A phenylalanine on a loop marks this site on the PpiC domain of a probable parvulin-type peptidyl-prolyl cis-trans isomerase from Bordetella pertussis. All structures and binding outcomes here are computed, not measured.

The target sequence is KMEYKVRHILVEDEKTANDLLAQVKSNKNKFDDLAKKNSKDPGSAERGGDLGWAPATNYVQPFAEAVTKLKKGQLVDKPVQTQFGWHVIQVDD

The starting minibinder is SEFDEVLEENFEEEDREEIREAFEKAREEALEKYRKGDEKGFRKVFWKSMAEIYKKLEEKYGEDGEDGFIKLLRVMNKILYKAL

Computed backbone of the complex, before any changes:
Amino acid sequence: KMEYKVRHILVEDEKTANDLLAQVKSNKNKFDDLAKKNSKDPGSAERGGDLGWAPATNYVQPFAEAVTKLKKGQLVDKPVQTQFGWHVIQVDD
Amino acid sequence: SEFDEVLEENFEEEDREEIREAFEKAREEALEKYRKGDEKGFRKVFWKSMAEIYKKLEEKYGEDGEDGFIKLLRVMNKILYKAL
């Protein structure tokens, strides 16, 4: 069973998500701070967006689908929408 | 249920019913907003309630409470996704 180490930033609107994604693309070191300051996900925001290790089946389908397409260390090309908002996603391993 | 399994693995028996009730209340309050067509209200209520539960579990259990909360939230997200 394949597991992924995932981090994300959850925000309410696409414009904010695109801005955060652009900032992370220009400087990957900003991901942790941006998650702490902006993410609406209380369980991971204080951990720099870290969701830990889990199989993709533990996530809702749009998120899981994006995760399975990413390689180690890869950031999504565009934010992923779920019913909870917009996600900037990176697979750490 | 998957939710109950996570509760049993991560939290003391005396706390489990209170935790379950808090998540169930949050889910029902958020869904009430959604049924009225208020999707922004759904998200605001849900995340506010989740932040409150997170704080209580972190305060009582520390890092283990944070880890358990993340697992419970993932299950709740899937439950809500199927309901919507």

The binder's third and fourth helices surround that residue, target Phe84, and reach the target loops around Pro42 and Tyr59. Every change is in the binder. Each mutant is built on and compared with the reference, the best design so far, initially the starting sequence.

True or false: with Phe42Val and Arg43Lys, the binder no longer binds as well as the reference? True, predicted binding is far weaker. Both original residues rest against target Gln83 and Phe84. Smaller side chains may cover that loop poorly, but the mutant has no reliable pose to inspect.

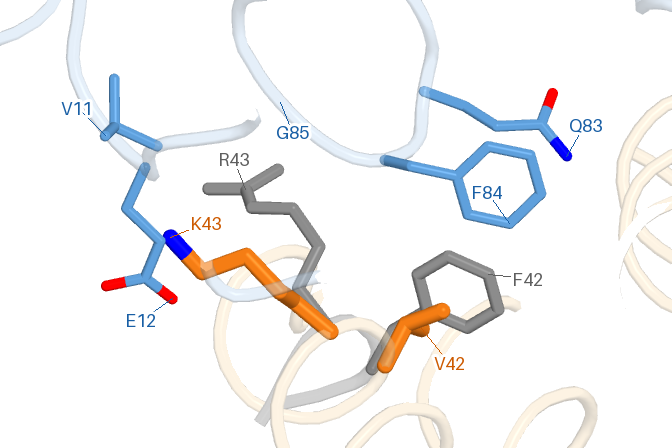
Phe42Val and Arg43Lys are overlaid on the reference pose near target Gln83 and Phe84, with old side chains gray, new ones orange and target residues blue. In every panel, a dashed line is a polar contact in that particular model; only those that persist from model to model count as bonds in the text.

Is binding lost or gained with Phe42Ala and Ala51Asp? It is predicted to decline sharply, and placement is uncertain. Alanine removes a ring from target Gln83 and Phe84, while aspartate puts charge where a methyl group meets target Pro42. Either could be costly.

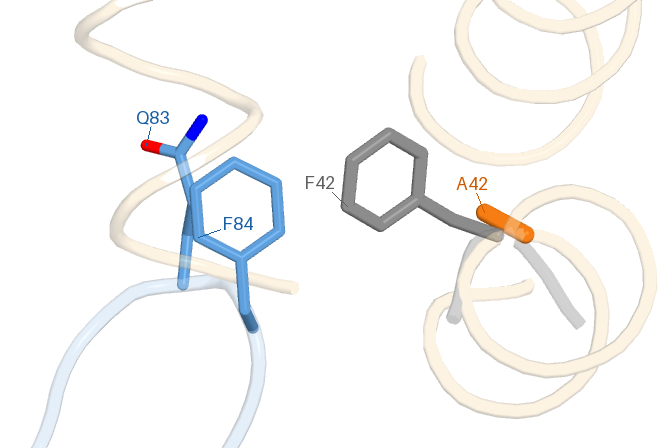
Phe42Ala is overlaid on the reference pose beside target Gln83 and Phe84.

How would you summarise the effect of Arg43Pro, Leu73Glu and Tyr81Arg? Greatly reduced predicted binding, with no dependable pose. Proline may distort the third helix, glutamate may repel nearby target Asp41, and the ring lying along target Val60, Gln61, Pro62 and Gln83 is gone.

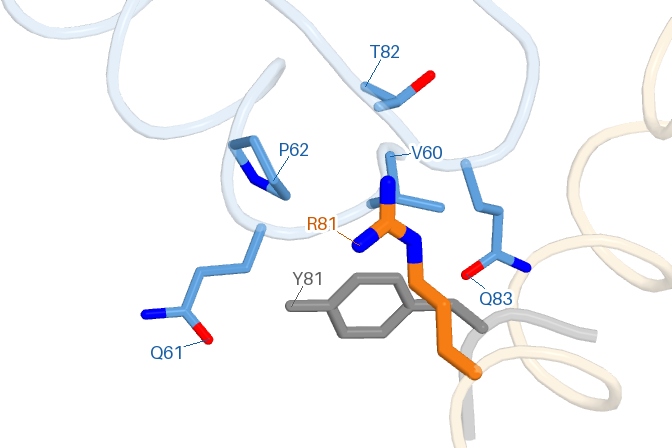
Tyr81Arg is overlaid on the reference pose near target Val60, Pro62 and Gln83.

Are Arg43Lys and Arg74Gly a help, a hindrance or neither? A severe hindrance in the prediction, which cannot settle the binder's position. In the reference, binder Arg43 touches target Gln83 and Phe84, while Arg74 meets target Tyr59 and hydrogen-bonds to the Leu51 backbone. Glycine may loosen the fourth helix, though lysine could share the blame.

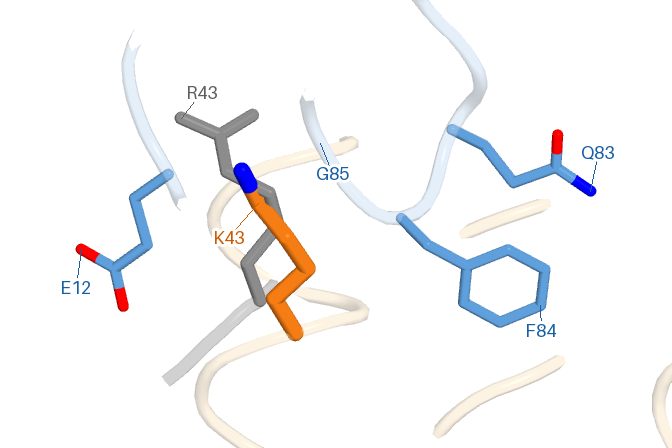
Arg43Lys is shown with target Glu12, Gln83 and Phe84.

Is the mutant with Arg74Ala and Tyr81Glu a weaker or stronger partner? Stronger, by prediction, and it becomes the reference. Glu81 gives up much of tyrosine's packing but keeps target Val60 and hydrogen-bonds to the Gln61 backbone, at a helix start where a carboxylate is often welcome. That may outweigh Ala74 losing target Leu51 and Tyr59, although neither change is tested alone.

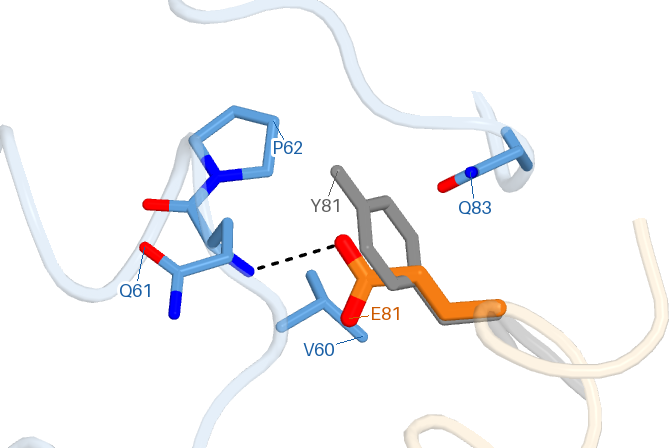
Tyr81Glu is shown with target Val60, Gln61 and Pro62.

In which direction, if any, does binding move with Phe46Tyr and Ala74Trp? Steeply upward in the prediction, and both changes join the reference. Either ring at binder position 46 leans on target Phe84. Where alanine only grazes target Asn58, however, tryptophan lies against His8, Leu51, Tyr59 and Phe63. Covering this largely aromatic patch is a plausible reason for the pair's gain.

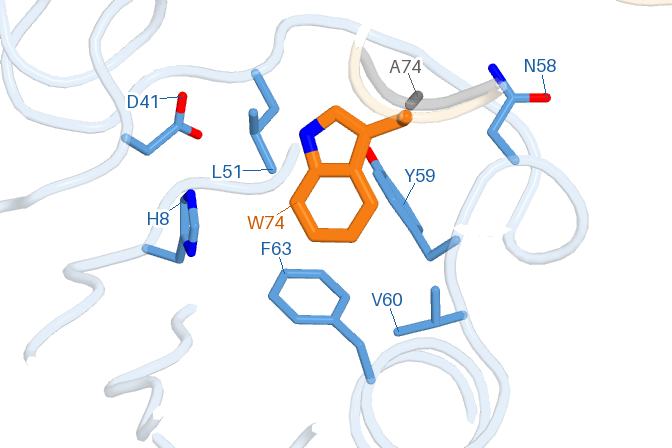
Ala74Trp is shown among target His8, Leu51, Tyr59 and Phe63.

True or false: with Asn77Met and Leu84Gln, the binder falls behind the reference? False, it is predicted to bind about as well, and the reference stays. Met77 keeps target Phe84 and adds Val60, while the terminal Gln84 hydrogen-bonds to target Gln83. The added contacts bring no clear benefit.

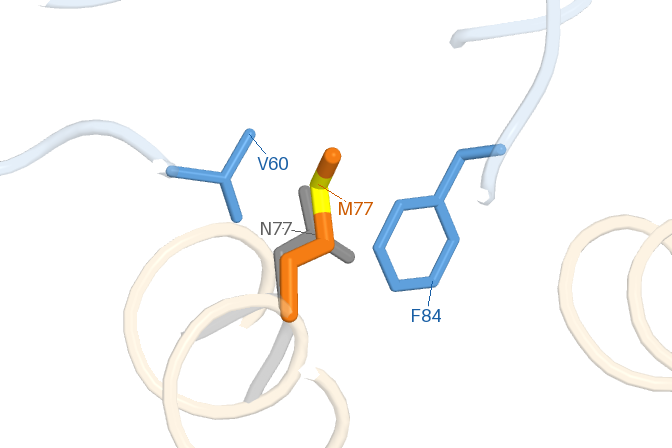
Asn77Met is shown with target Val60 and Phe84.

Is binding lost or gained with Phe42Met and Lys78Leu? Predicted binding declines. Met42 loses target Phe84 and only brushes Gln83. Leu78 still lies along target Asn58, Tyr59 and Val60 but cannot hydrogen-bond to the Thr57 backbone, suggesting that this loop prefers a side chain tipped with a donor.

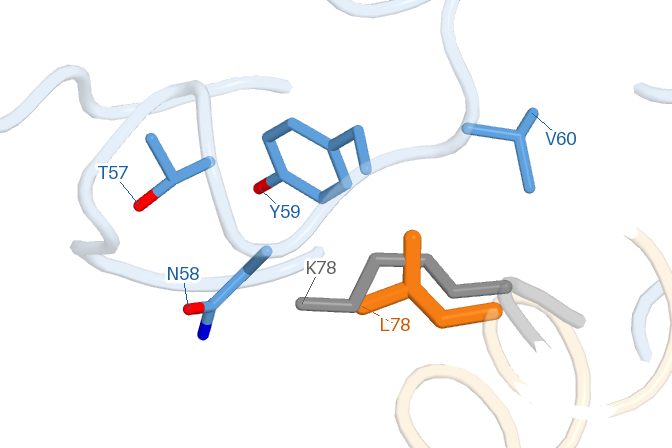
Lys78Leu is shown beside target Thr57 through Val60.

What is the binding consequence of Tyr54Arg, Ile70Glu and Trp74Met? Much reduced binding is predicted. Binder Arg54 and Glu70 form salt bridges with target Glu46 and Arg47 respectively, but both positions lose target Gly43. Of tryptophan's patch on the target, Met74 keeps only Tyr59. The charge pairs apparently cannot repay the lost packing.

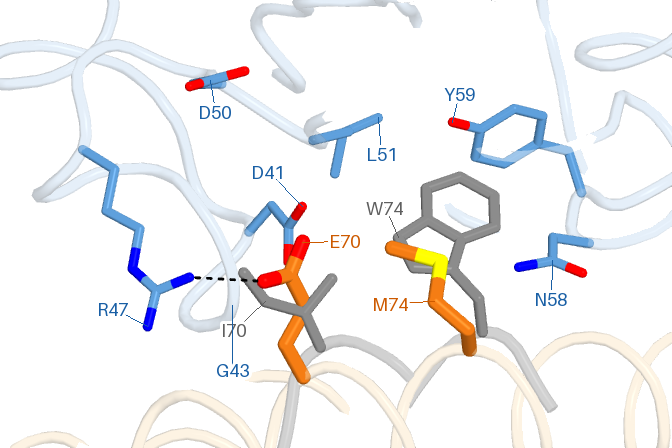
Trp74Met and Ile70Glu are shown with target Gly43, Arg47, Leu51 and Tyr59.

What is your verdict on Trp47Asp and Tyr54Ser: help, hindrance or neither? A major predicted hindrance, leaving no trustworthy pose. Binder Trp47 spans target Leu10, Lys40, Asp41, Pro42 and Phe84, while Tyr54 covers target Pro42, Gly43 and Glu46. The short replacements probably lack the reach, and aspartate may be repelled by acidic neighbours.

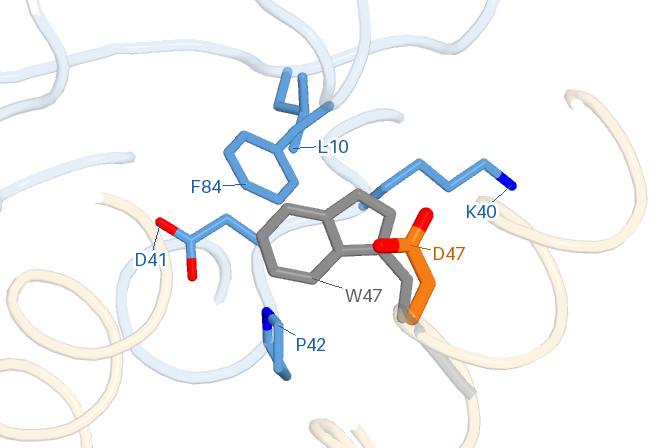
Trp47Asp is overlaid on the reference pose near target Leu10, Asp41 and Phe84.

Do Asp67Leu, Phe69Tyr and Lys78Glu make a weaker or stronger partner? Far weaker, as modelled. Leu67 forfeits the salt bridge to target Arg47, and Tyr69 loses target Pro42. Glu78 trades a hydrogen bond to the target backbone at Thr57 for one at Tyr59 and leaves Asn58. These losses may add up.

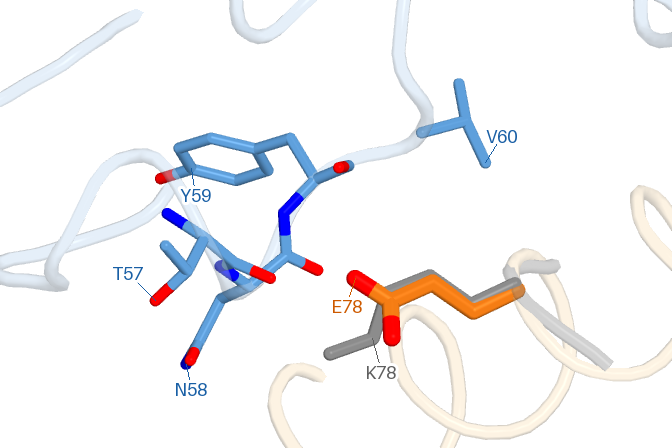
Lys78Glu is shown beside target Thr57 through Val60.

Which way, if either, does binding shift with Arg43Met, Phe69Ser and Leu84Arg? Sharply downward, by prediction. The original residues touch target Phe84, the Pro42 and Gly43 pair, and Gln83 respectively. Disturbing contacts with both loops may be too much, but without a credible pose the cause stays open.

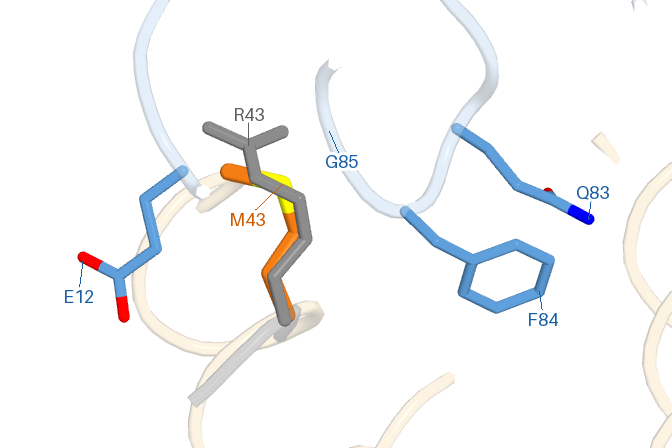
Arg43Met is shown with target Glu12, Gln83 and Phe84.

True or false: with Trp47Phe and Asn77Tyr, the binder no longer matches the reference? True, it is expected to bind less well. Phe47 keeps target Leu10, Pro42 and Phe84 but loses Lys40 and Asp41, and its ring has no donor for tryptophan's hydrogen bond to the Phe84 backbone. A new bond from Tyr77 to target Asp41 seemingly fails to compensate.

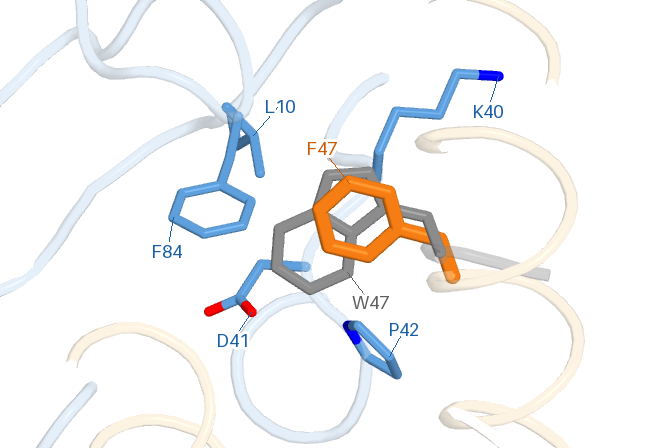
Trp47Phe is shown with target Leu10, Lys40, Pro42 and Phe84.

Is binding lost or gained with Asp38Asn, Tyr54Glu and Glu81Tyr? Some is lost in the prediction. Binder position 38 sits in a loop with no lasting target contact. Glu54 keeps target Pro42 but leaves Gly43 and Glu46, perhaps through charge repulsion. Tyr81 regains its broad packing at the expense of the bond to the target Gln61 backbone.

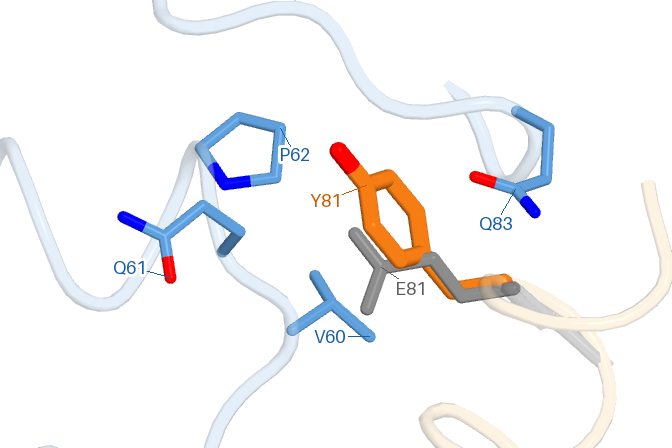
Glu81Tyr is shown with target Val60, Gln61, Pro62 and Gln83.

How would you sum up the effect of Leu80Arg and Glu81Asn? Greatly reduced computed binding, with no convincing placement. Arginine brings charge where leucine rests on target Phe84, and the shorter, neutral asparagine may miss the target Gln61 backbone.

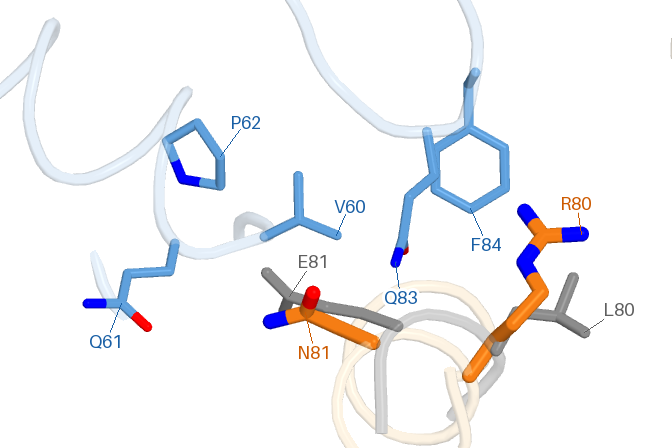
Leu80Arg and Glu81Asn are overlaid on the reference pose near target Gln61 and Phe84.

Are Trp47Arg, Tyr54Phe and Lys78Arg a help, a hindrance or neither? A predicted help, and this mutant becomes the reference. Binder Arg47 sheds much of tryptophan's packing but keeps target Lys40 and the Phe84 backbone bond, adding a salt bridge to Glu12. Phe54 still covers target Pro42, Gly43 and Glu46, without tyrosine's hydrogen bond. Arg78 bonds to the target backbone at Asn58 as well as Thr57. The new polar contacts may explain the gain, but no change is isolated.

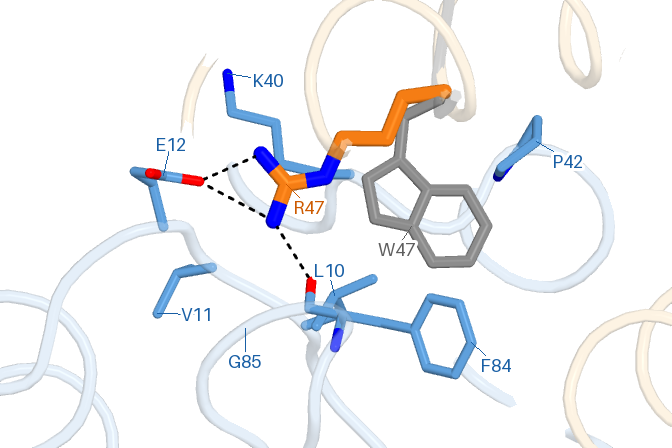
Trp47Arg is shown with target Glu12, Lys40 and Phe84.

This mutant is the best overall, predicted to bind far better than the start. Relative to the start it carries Phe46Tyr, Trp47Arg, Tyr54Phe, Arg74Trp, Lys78Arg and Tyr81Glu, and its sequence is SEFDEVLEENFEEEDREEIREAFEKAREEALEKYRKGDEKGFRKVYRKSMAEIFKKLEEKYGEDGEDGFIKLLWVMNRILEKAL

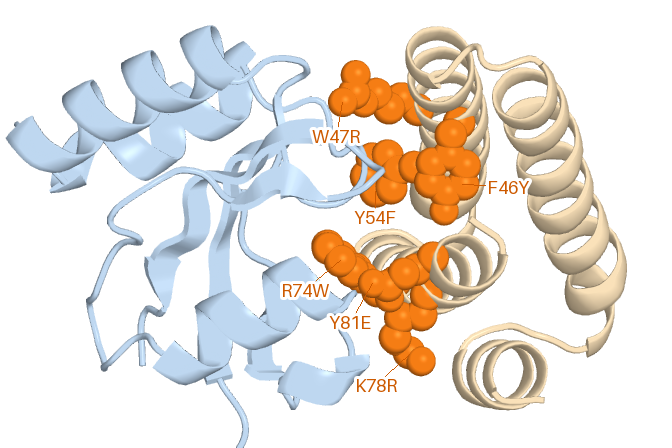
The final complex shows the target in pale blue and the binder in pale orange, with side chains that differ from the start as orange spheres.

What does this target want from a binder? The predictions favor tryptophan at binder position 74 against target Leu51, Tyr59 and Phe63, with an aromatic ring at binder position 54 and phenylalanine at 69 over target Pro42 and Gly43. They also favor keeping binder Phe42, Arg43, Tyr46 and Leu80 around target Phe84.

For polar contacts, they favor long hydrogen-bond donors such as arginine at binder positions 47 and 78, glutamate at 81 for the target Gln61 backbone, and aspartate at 67 opposite target Arg47. Because the changes come in groups, the cautions are tentative: avoid shrinking the rings at binder positions 42, 69 and 74, placing proline or glycine in the contact helices, or putting acids at 47, 51, 54, 70 or 78.